Biochemist: An exposed tryptophan, right beside a cysteine, marks this site on thioredoxin domain-containing protein 17 from Calyptratae flies.

The target sequence is: MVRLEYTKGFDGFEKSISQLAQNNAKLFVYFTGEKDDKGVSWCPDCNVAGPKVEAAVKEFAGDDATFLTVDVGNRPFWKDMKNPFREDSRLKLMVIPTLIRWKTVIRLEGDQCEKPDLLEMFFNED

The starting nanobody is: EVQLQESGGGLVQAGGSLRLSCAASGRTSSIYFMGWFRQAPGKEREFVAEINIRSGSKYYADSVKGRFTISRDNAKNTVYLQMNSLKPEDTAVYYCAADVGSGSGSEYWGQGTQVTVSS

Predicted starting complex, target first:
Amino acid sequence: MVRLEYTKGFDGFEKSISQLAQNNAKLFVYFTGEKDDKGVSWCPDCNVAGPKVEAAVKEFAGDDATFLTVDVGNRPFWKDMKNPFREDSRLKLMVIPTLIRWKTVIRLEGDQCEKPDLLEMFFNED
Amino acid sequence: EVQLQESGGGLVQAGGSLRLSCAASGRTSSIYFMGWFRQAPGKEREFVAEINIRSGSKYYADSVKGRFTISRDNAKNTVYLQMNSLKPEDTAVYYCAADVGSGSGSEYWGQGTQVTVSS
């Protein structure tokens, strides 16, 4: 069973990454917008992608992998073009949802995150 | 192709009020969000307020919470920004923006309307 982790905000992201990247296991990072108390994100594309990403994680991510969900925060924060997620040189995060295989060049952005063939490739590629 | 037209800017004394309007035309059925950004001289464009025109959810920058109210009239494809308790720091060009929910940010922009708050 893949290890599922969750964090919120850029400080949480940095803490989680420093802890989870130590063991050389596969680390998948998923950036998504904050959800309300009904589980609905302000990010429409994230609401479409979320269930498909969850299904792909369960089906294709291996027992040795960790899947980190990063809640980037609310819409005003994301709309600030100087927010730390957008400025971070490791991320260069310009769109959500985004999936990154950490320490590789492999990523899916926007509507790519809802395409089953791309999700299968993303989680299975080695 | 969405066109946005702002109106309602002007000169007002500190403590006063203005109401901005933004009318959308063209392929308006694709719009998820409409809202306002502003740019003061020598500063970067910053988020002010936004409304999800489908759900009615409203979002505000901390600097304007409690003073500004965003609202919509979907029959007219128009959003309004009621600006109360205006401060000289609110002086800026206010831009209407429309977003189709792509997760990248705002997709369409108006020409801008000047708001000047005198002390």

How do they meet?

Structural biologist: All structures and binding effects here are computed predictions, not laboratory measurements. Numbering is sequential along each chain rather than by an antibody scheme. The nanobody covers target Trp42, Pro44 and a basic stretch including Arg75 and Lys79, while its CDR3 loop reaches target Val95 and Ile96.

Biochemist: What does Gly101→Phe in CDR3 do?

Structural biologist: The glycine only grazes target Pro44 and Asp45. The replacement is predicted to be advantageous, and this mutant becomes the running best. Phe101 itself hardly meets Asp45, but neighbouring Ser102 now rests against Pro44 and hydrogen-bonds to Asp45, while binder Ser104 loses its backbone bond to target Arg86. The benefit may come from reshaping the loop.

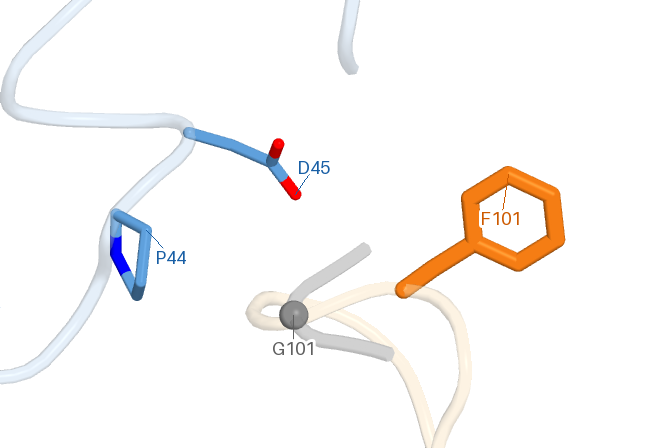
Gly101→Phe is shown near target Pro44 and Asp45, with the old side chain gray, the new one orange and target residues blue. Here and below, any dashes link polar atoms that lie close in one sampled model; the description keeps to bonds found in a majority of the models.

Biochemist: And Phe101→Leu?

Structural biologist: The ring makes only glancing contact with target Asp45. Predicted affinity falls sharply, so Phe101 stays. Leucine touches Asp45 just as lightly, leaving the loss unexplained by contacts.

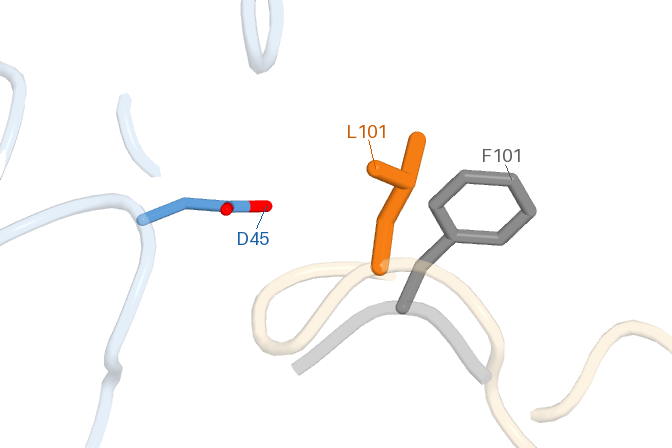
Phe101→Leu is shown beside target Asp45.

Biochemist: What about Ser106→Ala, further along CDR3?

Structural biologist: The serine hydrogen-bonds to target Lys79. This replacement is predicted to be very damaging and is dropped. The mutant has no reliable modelled pose. Losing the hydroxyl might matter in this particular version of the loop.

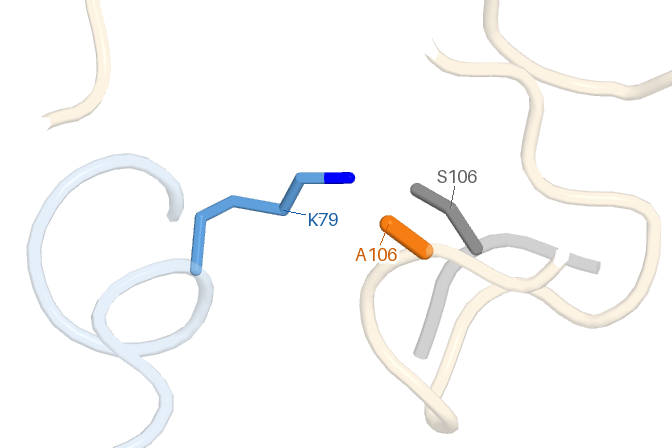
Ser106→Ala appears with target Lys79.

Biochemist: How does Gly103→Arg fare?

Structural biologist: This CDR3 glycine uses its backbone to hydrogen-bond with target Trp78 and the backbone of target Ile96. Arginine is predicted to diminish binding greatly, so glycine remains. No convincing complex emerges, plausibly because such a close backbone approach leaves no room for a long side chain.

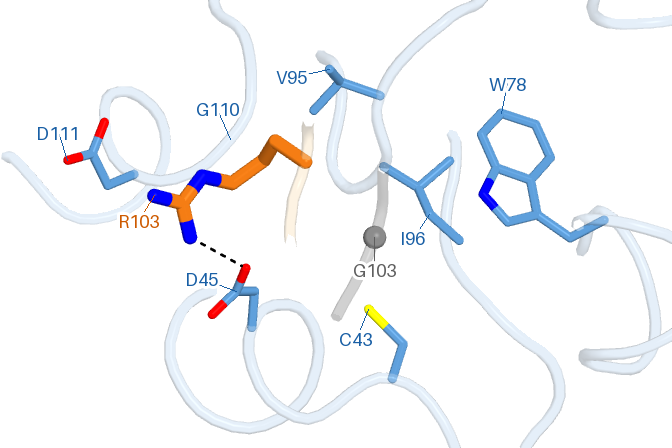
Gly103→Arg is drawn among target Cys43, Asp45, Trp78, Val95 and Ile96.

Biochemist: What happens with Phe101→His?

Structural biologist: Phenylalanine, again, just brushes target Asp45. Predicted affinity rises, and His101 joins the running best. Histidine also makes little contact there. A polar ring may suit the acidic neighbour better, though the contacts do not establish that.

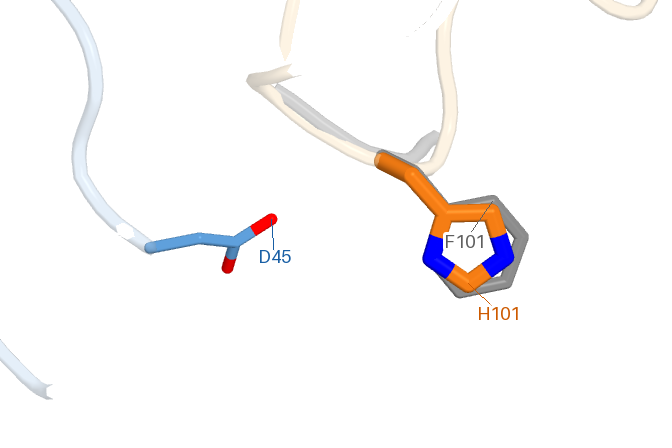
Phe101→His is shown next to target Asp45.

Biochemist: And Gly105→Leu in CDR3?

Structural biologist: The glycine lightly touches target Lys79, Arg86 and Met94. Leucine is predicted to be tolerated, without a clear gain, and is not kept. It lies against target Lys79, Met81 and Arg86, but binder Ser104 loses its packing with target Val95, so the changes may cancel.

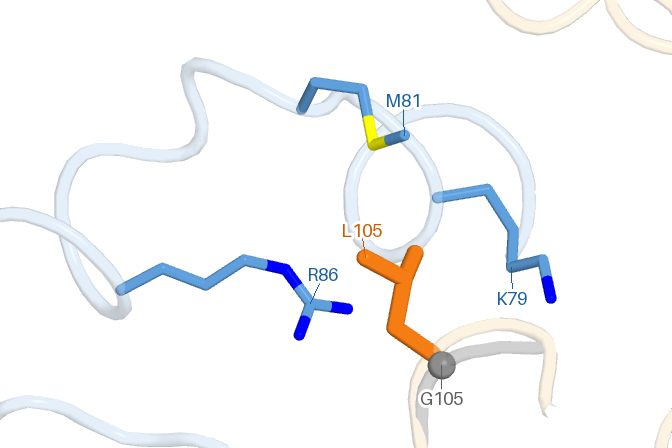
Gly105→Leu appears with target Lys79, Met81 and Arg86.

Biochemist: What does Ser102→His do?

Structural biologist: This CDR3 serine nestles against target Cys43 and Pro44. Its backbone hydrogen-bonds to target Asp45 and Arg75, and its hydroxyl to both the backbone and side chain of Asp45. Predicted affinity falls steeply, and serine stays. The mutant cannot be placed with confidence; a bulky ring probably disrupts this compact network.

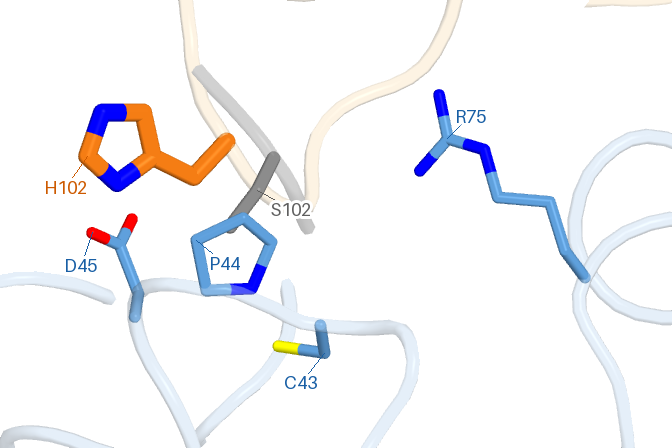
Ser102→His is drawn with target Cys43, Pro44, Asp45 and Arg75.

Biochemist: How about Tyr32→Trp in CDR1?

Structural biologist: The tyrosine lies against target Pro44. Tryptophan is predicted to boost binding and enters the running best alongside His101. It contacts the same proline. Aromatic faces pair well with proline rings, and the broader indole may cover this one better.

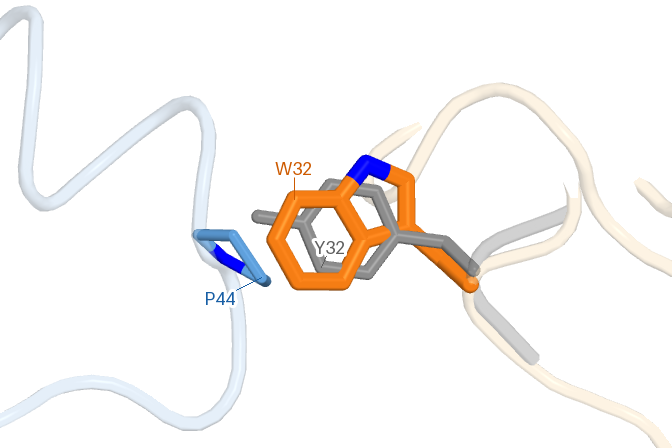
Tyr32→Trp is shown beside target Pro44.

Biochemist: With Trp32 present, what does His101→Phe do?

Structural biologist: The histidine only skims target Asp45. Returning to phenylalanine is predicted to be strongly damaging, so His101 stays. The contact remains marginal and offers no explanation, but the preference for histidine holds with either residue at binder position 32.

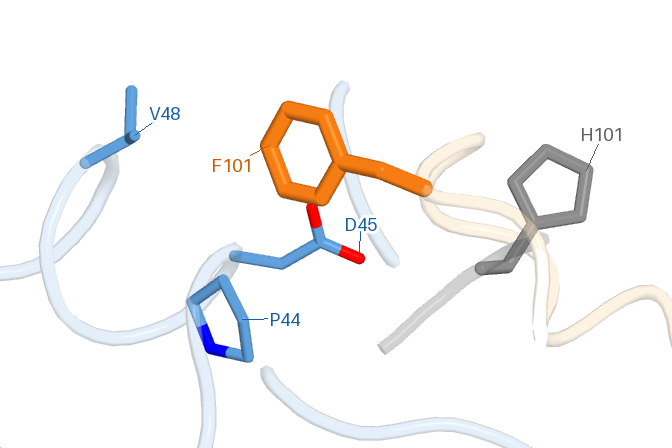
His101→Phe appears near target Pro44, Asp45 and Val48.

Biochemist: And Phe33→Asn in CDR1?

Structural biologist: The phenylalanine sits against target Pro44 and Arg75. Predicted affinity falls a long way, and the mutant is set aside. Its pose is uncertain, but a small polar amide probably cannot replace the ring's packing across both residues.

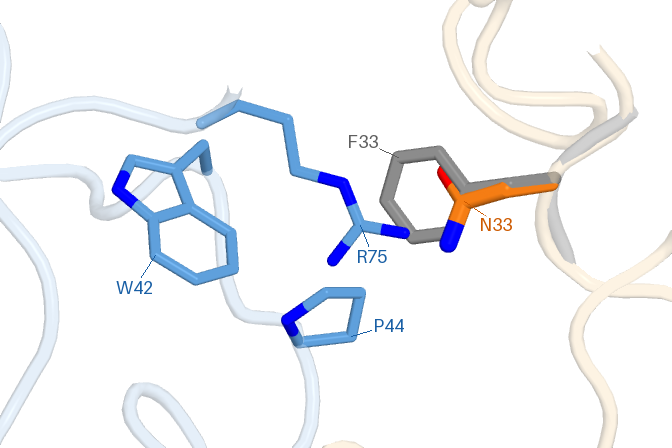
Phe33→Asn is laid onto the earlier design's pose, with target Trp42, Pro44 and Arg75.

Biochemist: What about Gly105→Leu on the current running best?

Structural biologist: The glycine still grazes target Lys79, Arg86 and Met94. Predicted affinity is essentially unchanged, and glycine is retained. This time leucine leans on Arg86 and Met94. There seems to be room here, with little reward for filling it.

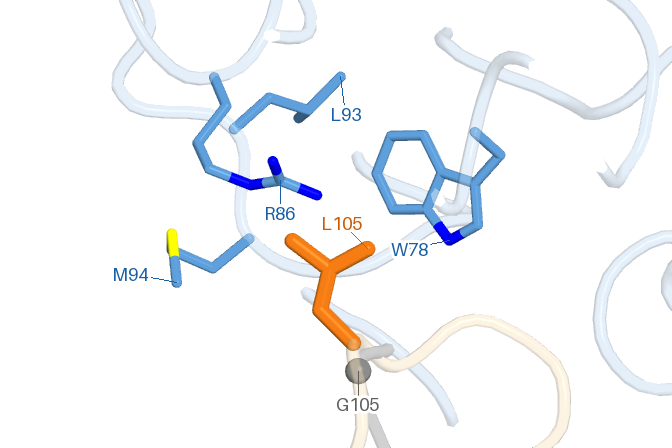
Gly105→Leu is drawn with target Trp78, Arg86, Leu93 and Met94.

Biochemist: How does Tyr59→Gln in CDR2 fare?

Structural biologist: The tyrosine contacts target Trp42, Arg75 and Pro76. Glutamine is predicted to diminish binding severely, so Tyr59 stays. No dependable pose results. A flexible amide likely lacks the broad, flat surface that these three residues can share.

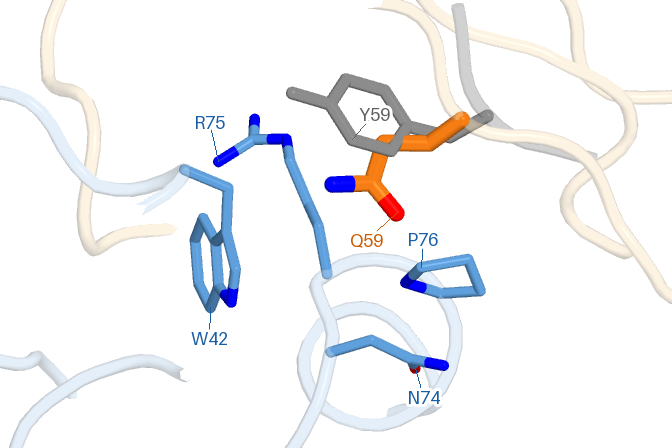
Tyr59→Gln appears with target Trp42, Asn74, Arg75 and Pro76.

Biochemist: What happens with Phe33→Trp?

Structural biologist: The original ring spans target Pro44 and Arg75. The replacement is predicted to be highly damaging, and Phe33 remains. The bound arrangement is unresolved. Since asparagine also fares badly, the position may need a ring of about phenylalanine's size, with indole too bulky.

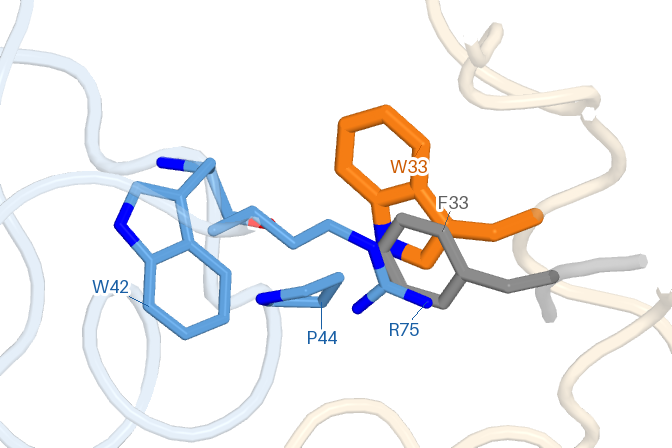
Phe33→Trp is shown with target Trp42, Pro44 and Arg75.

Biochemist: And Ser106→Ala, now alongside Trp32 and His101?

Structural biologist: The serine still hydrogen-bonds to target Lys79. Here alanine is predicted to be tolerated, though it is not carried forward. It scarcely reaches target Lys79 and Met81, but binder Phe37 gains packing with Met81, binder Glu50 with Lys79, and the backbone of binder Gly105 bonds to Lys79. Binder Ser104 loses its packing with target Val95. The new contacts may compensate for the hydroxyl, suggesting that its importance depends on the surrounding sequence.

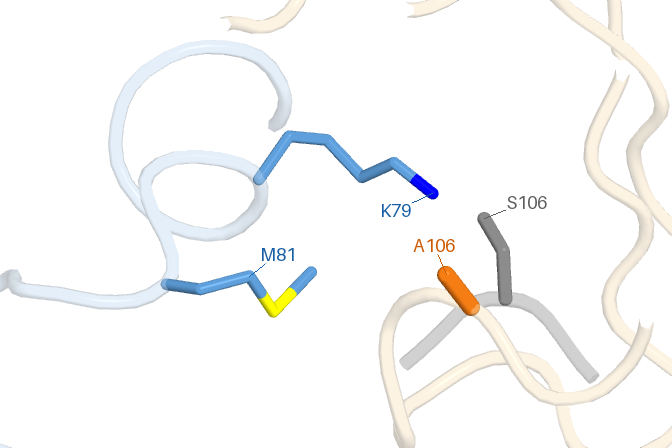
Ser106→Ala is drawn beside target Lys79 and Met81.

Biochemist: What does Trp32→Pro do?

Structural biologist: The indole rests on target Pro44. Predicted affinity falls drastically, so Trp32 stays. The mutant yields no trustworthy pose. Proline removes the aromatic face and restricts the backbone, either of which could unsettle CDR1.

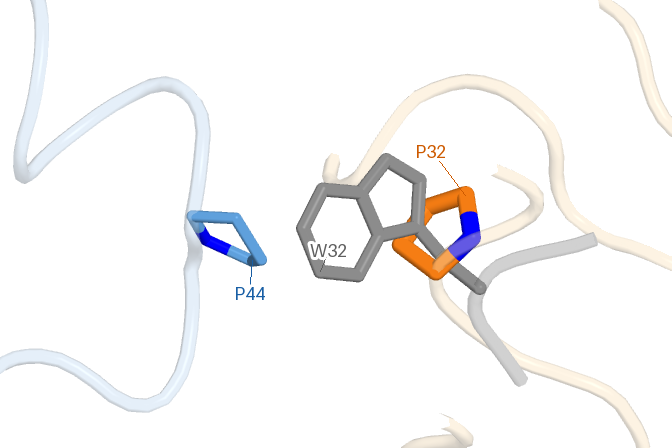
Trp32→Pro appears beside target Pro44.

Biochemist: Which design is best overall?

Structural biologist: The one carrying Tyr32→Trp and Gly101→His. It is predicted to bind far better than the start, with a confidently modelled interface.

Its sequence is: EVQLQESGGGLVQAGGSLRLSCAASGRTSSIWFMGWFRQAPGKEREFVAEINIRSGSKYYADSVKGRFTISRDNAKNTVYLQMNSLKPEDTAVYYCAADVHSGSGSEYWGQGTQVTVSS

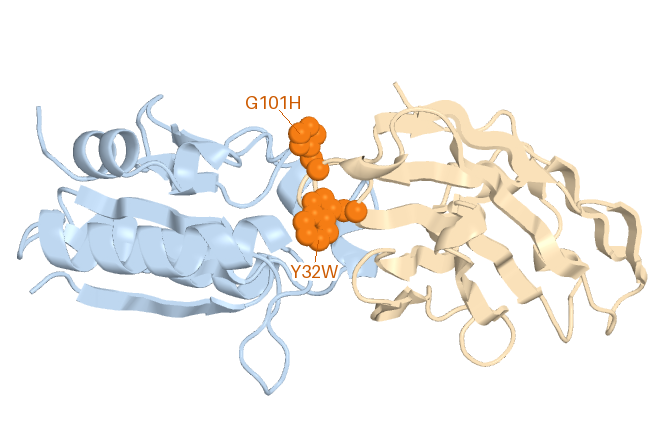
The whole final complex shows the target in pale blue and the binder in pale orange, with side chains that differ from the start as orange spheres.

Biochemist: So what does this target want from a binder?

Structural biologist: The predictions favor aromatic side chains over its prolines and Arg75: binder Trp32 on target Pro44, Phe33 across Pro44 and Arg75, and Tyr59 against Trp42, Arg75 and Pro76. In the model, acids answer the basic patch, with binder Glu50 and Asp99 forming salt bridges to target Arg75 and Lys79, and binder Glu44 to target Lys82. Framework Phe37 and Phe47 also press against Lys79, although no mutant tests these rings or the acids.

In CDR3, the predictions favor histidine at 101, and small Ser102 and Gly103, whose backbones bond directly to the target. Binder Ser104 meets target Arg86 and Val95. Leucine at binder position 105 adds nothing evident, and serine is the safer choice at 106, where alanine is tolerated in only one background. The replacements to avoid are bulky ones at 102 or 103, leucine or phenylalanine in place of His101, loss of the aromatic rings at 32, 33 or 59, and a larger ring at 33.